An antibody Fv against the FAD assembly factor SdhE

A phenylalanine near the C-terminus of SdhE sits where both chains of this antibody reach the target. The target, an FAD assembly factor from an alphaproteobacterium, presents it on a helical surface bordered by loops and acidic side chains. The structures here are modeled, and every effect on binding is a prediction drawn from them, with nothing measured.

Target sequence: MTANDRPDLERRRKRLRYGSWHRGMREVDLVLGRFADAHLDGFGERELDQFERILAHGDPDLYAWICGRQPLPAELDNDVMELIMNFKFAVHGTENK

Starting Fv: VH: EVQLVESGGGLVQPGGSLRLSCAASGFDIRIYGIHWVRQAPGKGLEWVGWILGSVDATNYADSVKGRFTISADTSKNTAYLQMNSLRAEDTAVYYCARLRPYPSPEPSSDGRPFYWGQGTLVTVSS VL: DIQMTQSPSSLSASVGDRVTITCRASQDIYYVLAWYQQKPGKAPKLLIYSASLLLSGVPSRFSGSGSGTDFTLTISSLQPEDFATYYCQQGLEIPTTFGQGTKVEIK

Predicted complex (target, then binder):
Amino acid sequence: MTANDRPDLERRRKRLRYGSWHRGMREVDLVLGRFADAHLDGFGERELDQFERILAHGDPDLYAWICGRQPLPAELDNDVMELIMNFKFAVHGTENK
Amino acid sequence: EVQLVESGGGLVQPGGSLRLSCAASGFDIRIYGIHWVRQAPGKGLEWVGWILGSVDATNYADSVKGRFTISADTSKNTAYLQMNSLRAEDTAVYYCARLRPYPSPEPSSDGRPFYWGQGTLVTVSS
Amino acid sequence: DIQMTQSPSSLSASVGDRVTITCRASQDIYYVLAWYQQKPGKAPKLLIYSASLLLSGVPSRFSGSGSGTDFTLTISSLQPEDFATYYCQQGLEIPTTFGQGTKVEIK
């Protein structure tokens, strides 16, 4: 682990976190925004590349994949997407702990 | 290869406690959630709870809330089910599982979307 | 919580018969449904995920169909090794819930 705190990575994390919260579709904002808050500080370049690829898709597609209405496309079968797909259950999973 | 191995089952008296372990290999429990599912003798499958190790997020079935606690040691890639105040109706085979909760046209790179352990028997009896 | 209701609870059939098991969800679960086979003393084995996708190595006589709330598992030509209990499972929400099971007995 070498460059996770570089200024360019931190600026990239801030931009992606803001974008995750401000997509325009409430259900997607909630999942991706909370995901970004929980994980982006720990992401290096590889994870940020994967996350940015995911965020490049429109909200209707992301919602359809995350909620299970459509199968996940092969090009998004990566560790970050897998974590998002499991994290969606955590959005309310710790409230009664 | 992906494996899940439960351990820690046995005979315990009502009101007692028991801790089950789920040792995972071939995947990272920080990324994949670990689910506990039980099956009472002659009965169907009942979800007990789950954990996502990266955020220590847990959720429990109403039947076990307040009595069972799921935890994870991500450095050992292992999840635990701490069972307290055990009752006769908790008698079951307990499985841990990696369950993929969403549709995919292709299996994961490790070849299967779902994995189950072989189970460990818990008997709650006087 | 999403309730899963299987029908029938049990059935008896002869080798070679076409067997159909149904599963109904209490609300829309899109495709997020799996079918399992469980033999006595064994962990459940996944047959079908995403409603209709057959797991590699599962015999082609097994098929799944449906979406939304109504789902079907079909065994096109029942074999002696197909004696088991079958479960459906929704994976859309936690708690992830199972049907009560269908016991298939070979005459």

HC and LC denote the antibody's heavy and light chains, each numbered sequentially. The phenylalanine is target Phe89, met by HC Trp50, HC Pro101 and LC Ile94. Nearby, CDR-H1 and CDR-H2 cover target Leu83, Asn86 and Phe87, while CDR-H3 and CDR-L1 share the target loop from Gly68 to Leu72. Each mutant is built on and compared with the reference, the best design so far.

The first substitution is HC proline 101 to asparagine, in CDR-H3, where the proline rests against target Phe89. Predicted affinity rises, and this mutant becomes the reference. Asn101 keeps the same contact, so the contacts alone do not explain the gain. Asparagine may help by freeing the backbone and placing an amide near the target helix.

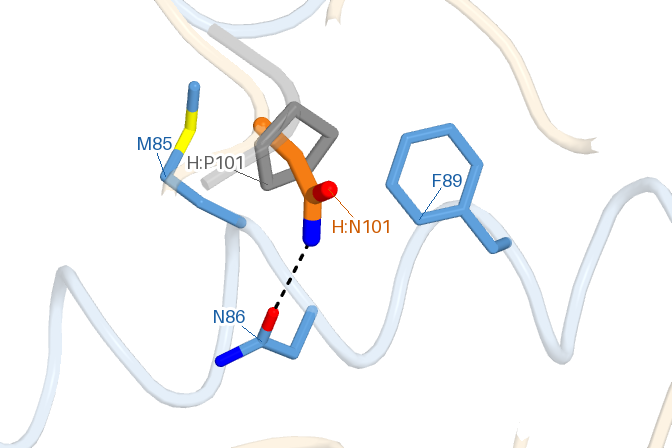
HC proline 101 to asparagine, with the old side chain gray, the new one orange, and target Met85, Asn86 and Phe89 blue. In every panel, a dashed line is a polar contact in that particular model; the text follows the consensus of the predictions, so the two can differ.

HC serine 54 to phenylalanine alters a CDR-H2 residue that only grazes target His39 and Leu83. By the model, the mutant is far less likely to bind. It has no reliable pose to inspect, but a phenyl ring probably needs more room than this edge of the site offers.

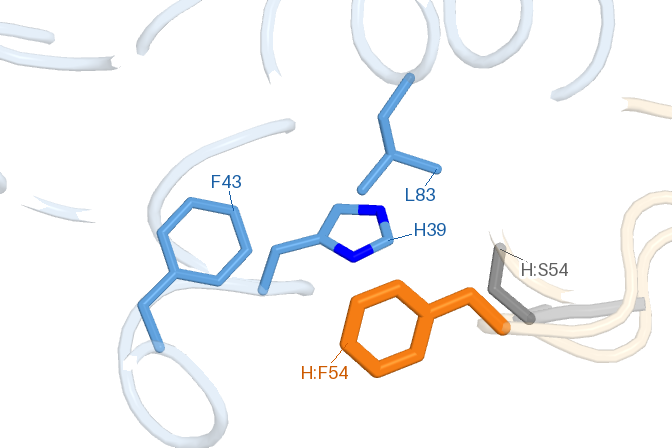
HC serine 54 to phenylalanine, with target His39, Phe43 and Leu83.

The next mutant pairs HC leucine 52 to phenylalanine with HC glutamate 106 to alanine. Leu52, in CDR-H2, nestles against target Leu83, Asn86 and Phe87, while Glu106, in CDR-H3, brushes target Ala74. Predicted affinity falls steeply, and the complex cannot be modeled with confidence. Leu52 is the more engaged residue, but this pair cannot apportion the loss.

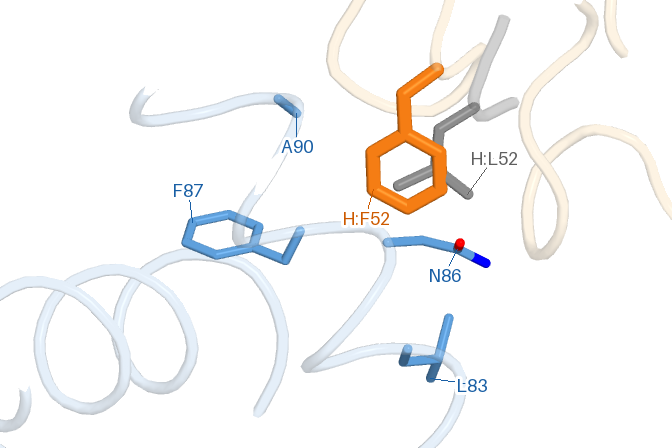
HC leucine 52 to phenylalanine, with target Leu83, Asn86, Phe87 and Ala90.

HC leucine 52 to glutamine comes together with HC arginine 100 to serine. The leucine covers the same largely hydrophobic patch, and the CDR-H3 arginine forms salt bridges with target Asp77 and Glu82. The model makes binding much less likely and settles on no convincing pose. A polar amide on that patch could be responsible, as could the lost positive charge, or both.

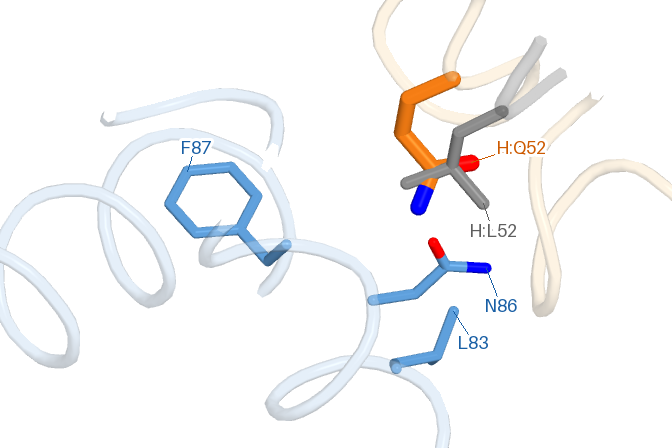
HC leucine 52 to glutamine, with target Leu83, Asn86 and Phe87.

In CDR-H1, HC glycine 33 to arginine adds a side chain where the glycine makes only glancing contact with target Asn86. Predicted affinity falls sharply. The antibody's placement becomes uncertain, plausibly because a long, charged side chain cannot fit so close to the helix.

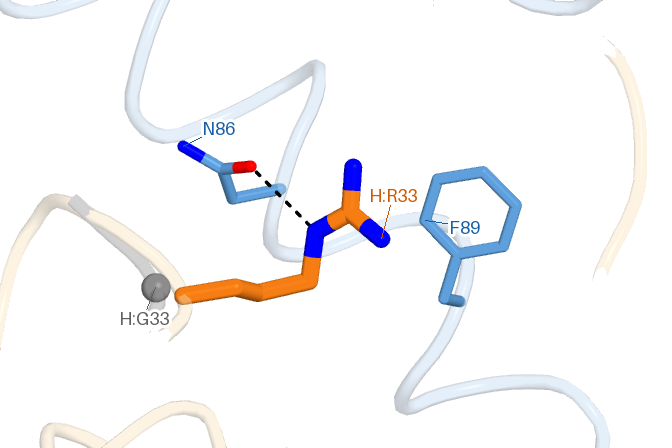
HC glycine 33 to arginine, with target Asn86 and Phe89.

HC arginine 30 to methionine, also in CDR-H1, replaces a residue that just reaches target Leu83. This mutant is much less likely to bind, by the model, and yields no dependable pose. So slight a contact does not explain the loss, though the arginine's charge may complement the acidic surface at a distance.

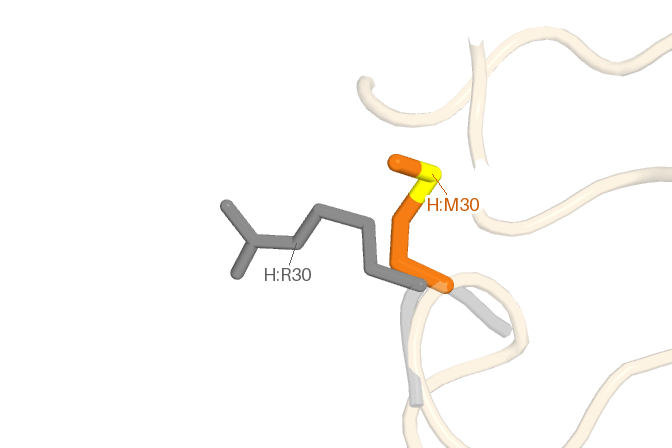
HC arginine 30 to methionine, with the mutant laid onto the earlier design's pose and no target residue close enough to draw.

HC asparagine 101 to tyrosine changes the CDR-H3 residue lying against target Phe89. The result is a large fall in predicted affinity. Tyr101 still touches Phe89, and LC Tyr30 even gains a hydrogen bond to target Arg69, so the contacts give no clear cause. Since proline and asparagine both do better, the position may simply need a compact residue.

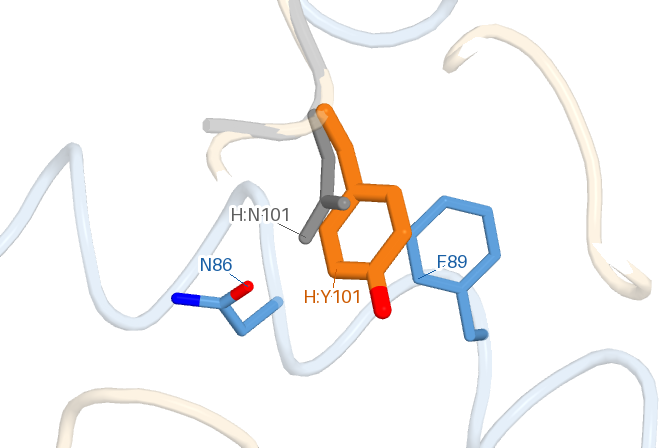
HC asparagine 101 to tyrosine, with target Asn86 and Phe89.

HC glycine 33 to threonine revisits the light contact with target Asn86. Predicted affinity is essentially unchanged, and the reference keeps its glycine. Thr33 sits more fully against Asn86, and the bond from LC Tyr30 to target Arg69 appears again, with no net benefit. Taken with the arginine result, this suggests room for a small side chain but not a long, charged one.

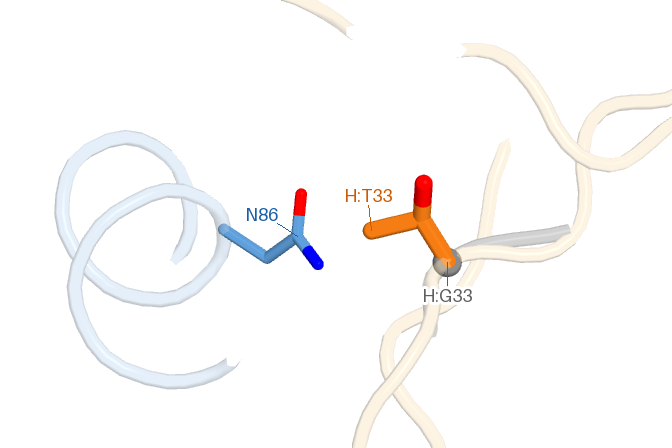
HC glycine 33 to threonine, with target Asn86.

HC arginine 100 to lysine swaps the basic group that bridges target Asp77 and Glu82. By the model, binding is about as likely as before, so arginine stays. Lys100 pairs with Asp77 alone, which suggests that the salt bridge to Glu82 is dispensable, at least while the positive charge remains.

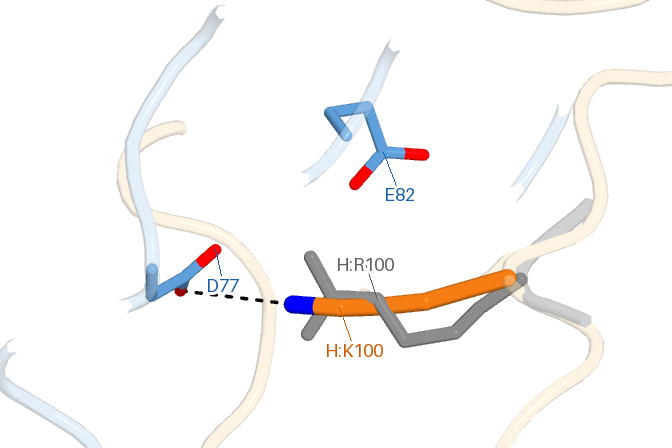
HC arginine 100 to lysine, with target Asp77 and Glu82.

HC leucine 52 to phenylalanine is now made alone, at the contact with target Leu83, Asn86 and Phe87. Predicted affinity falls a long way. Phe52 touches the same residues, so the problem is probably shape, with a flat, rigid ring fitting less well than a branched aliphatic chain. This substitution would be enough to account for the earlier loss when it was paired with HC Ala106.

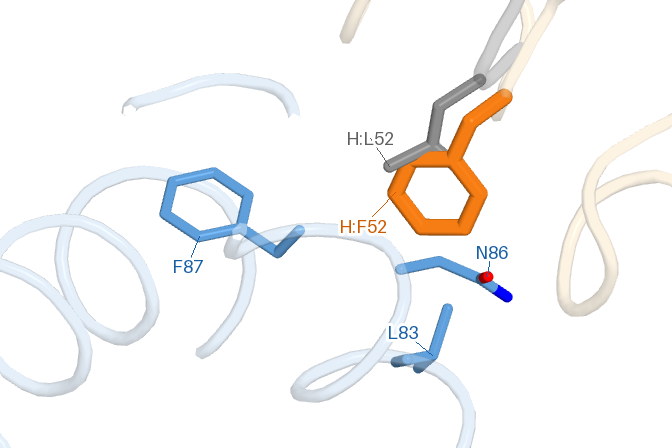
HC leucine 52 to phenylalanine, with target Leu83, Asn86 and Phe87.

HC serine 104 to glycine removes a side chain in CDR-H3, at a position that skims target Pro71 and Leu72. The mutant is more likely to bind, by the model, and takes over as the reference. Gly104 is no more engaged than the serine, but neighboring HC Pro105 now meets target Ala74, so glycine may let the loop settle closer. LC Tyr30 also bonds to target Arg69, although that bond has appeared before without any improvement.

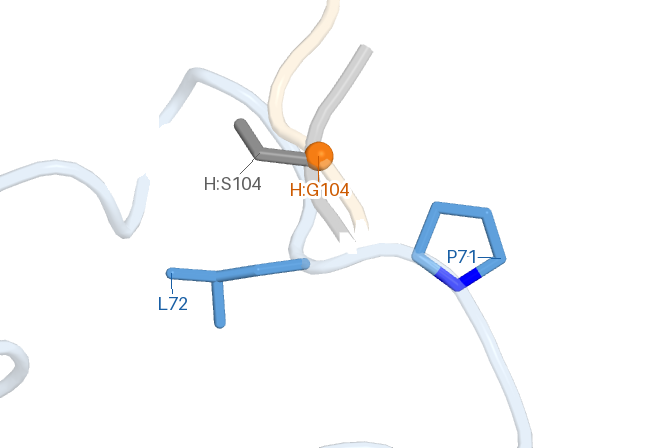
HC serine 104 to glycine, with target Pro71 and Leu72.

On this background comes HC asparagine 101 to tyrosine again. The asparagine here contacts target Phe89 and hydrogen-bonds through its backbone to target Lys88. Predicted affinity falls heavily, this time without a trustworthy pose. The added flexibility at HC 104 apparently does not make room for the ring.

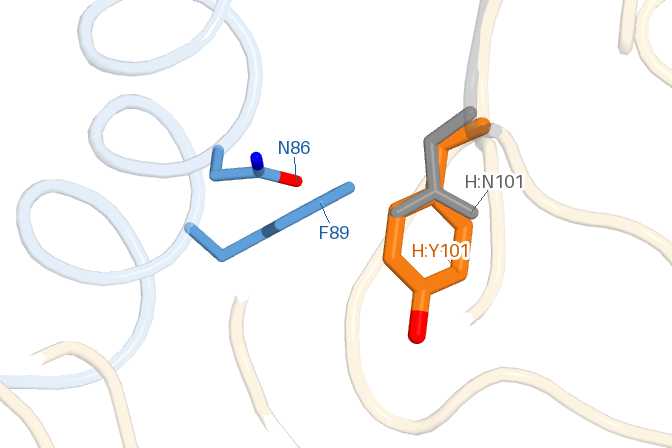
HC asparagine 101 to tyrosine on the Gly104 background, with target Asn86 and Phe89.

In CDR-L3, LC isoleucine 94 to methionine changes another residue that leans on target Phe89. Predicted affinity holds about level, and isoleucine is retained. Met94 makes the same contact, so this side of the ring seems to accept either a branched or an unbranched hydrophobic chain.

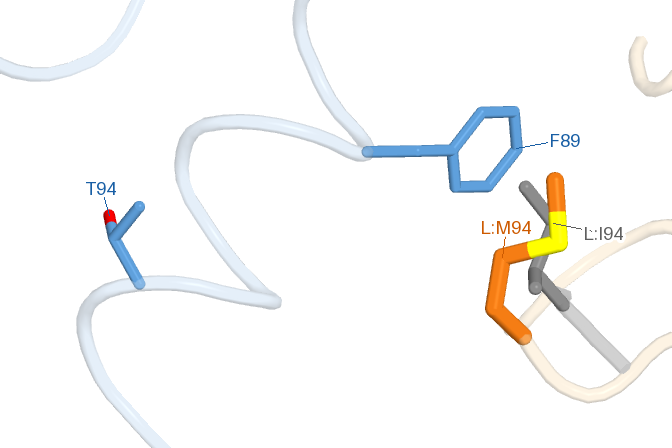
LC isoleucine 94 to methionine, with target Phe89 and Thr94.

HC proline 113 to serine is combined with LC leucine 92 to glycine. The proline, in CDR-H3, has no consistent contact with the target, and the leucine, in CDR-L3, lightly touches target Cys67, Gly68 and Phe89. Predicted affinity rises, and both substitutions enter the reference. Ser113 still makes no stable contact, and Gly92 only grazes target Lys88 and Phe89. HC Asn101, however, gains hydrogen bonds to target Asn86, Lys88 and the backbone of Met85. Less bulk or a looser CDR-H3 may seat the asparagine better, but neither substitution can be credited alone.

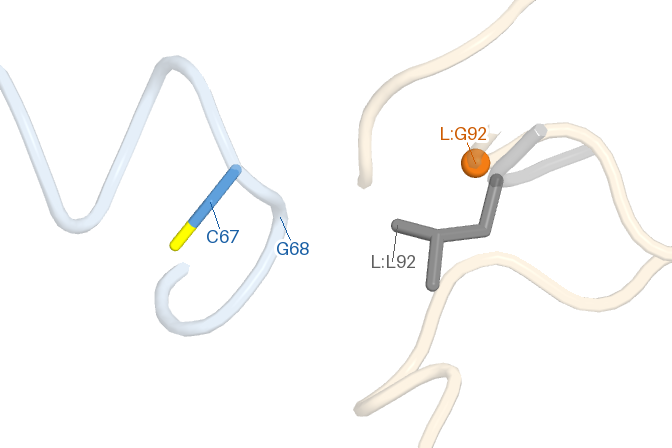
LC leucine 92 to glycine, with target Cys67 and Gly68.

HC aspartate 110 to glutamate lengthens a CDR-H3 side chain that has no lasting contact with the target. The mutant is about as likely to bind, by the model, and is not carried forward. Glu110 also stays clear of the target, as suits a neutral result. HC Asn101 loses its side-chain hydrogen bond to target Lys88, which suggests that this bond contributes little by itself.

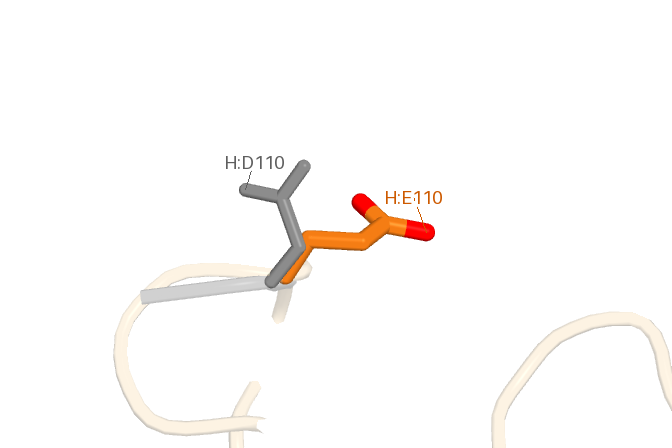
HC aspartate 110 to glutamate, with no target residue close enough to draw.

HC leucine 52 to phenylalanine is made on the current reference, where the leucine still lies against target Leu83, Asn86 and Phe87. Predicted affinity falls markedly. The ring keeps those neighbors, but HC Asn101 loses its hydrogen bonds to target Met85 and Asn86, along with its backbone bond to Lys88. The larger residue probably shifts the antibody on the helix, disturbing contacts beyond its own.

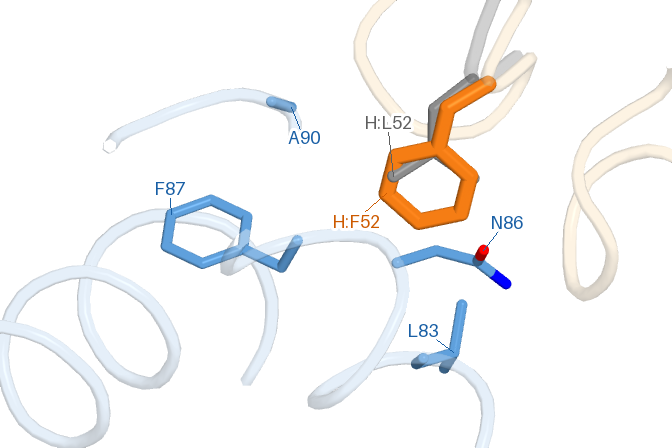
HC leucine 52 to phenylalanine on the current reference, with target Leu83, Asn86, Phe87 and Ala90.

The best design overall carries HC Asn101, Gly104 and Ser113 with LC Gly92. Its interface is modeled confidently, and it is far more likely to bind than the starting Fv, by the model.

Final Fv: VH: EVQLVESGGGLVQPGGSLRLSCAASGFDIRIYGIHWVRQAPGKGLEWVGWILGSVDATNYADSVKGRFTISADTSKNTAYLQMNSLRAEDTAVYYCARLRNYPGPEPSSDGRSFYWGQGTLVTVSS VL: DIQMTQSPSSLSASVGDRVTITCRASQDIYYVLAWYQQKPGKAPKLLIYSASLLLSGVPSRFSGSGSGTDFTLTISSLQPEDFATYYCQQGGEIPTTFGQGTKVEIK

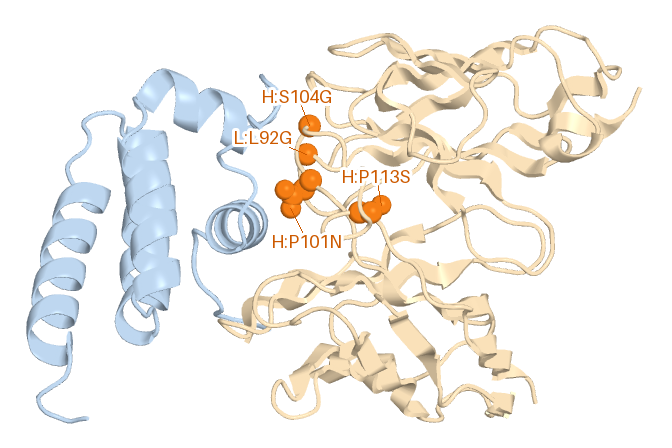
The whole final complex, with the target pale blue, the binder pale orange and the side chains that differ from the start as orange spheres.

The predictions favor a close fit along the target helix from Glu82 to Ala90. HC Ile31, Leu52 and Val55 supply aliphatic cover for target Leu83 and Phe87, and leucine is clearly preferred to phenylalanine at HC 52. Target Phe89 takes hydrophobic contact from HC Trp50 and from isoleucine or methionine at LC 94. Beside it, HC 101 does best with a compact polar residue, an asparagine that bonds to target Met85, Asn86 and Lys88. HC 54 suits a small one, and its serine bonds to target His39 in the final model.

Along the target loops, the predictions favor a flexible glycine at HC 104. HC Pro103 forms a backbone hydrogen bond with target Leu72, HC Tyr102 lies against Leu72 and bonds to Glu82, and LC Tyr30 covers target Cys67 to Arg69. The acidic edge appears to suit basic residues. Arginine and lysine serve about equally at HC 100, although in the final model it is HC Arg112, never varied, that pairs with target Asp77 and Asp79. The changes to avoid, by the model, are phenylalanine at HC 52 or 54, tyrosine at HC 101, arginine at HC 33, and methionine in place of HC Arg30.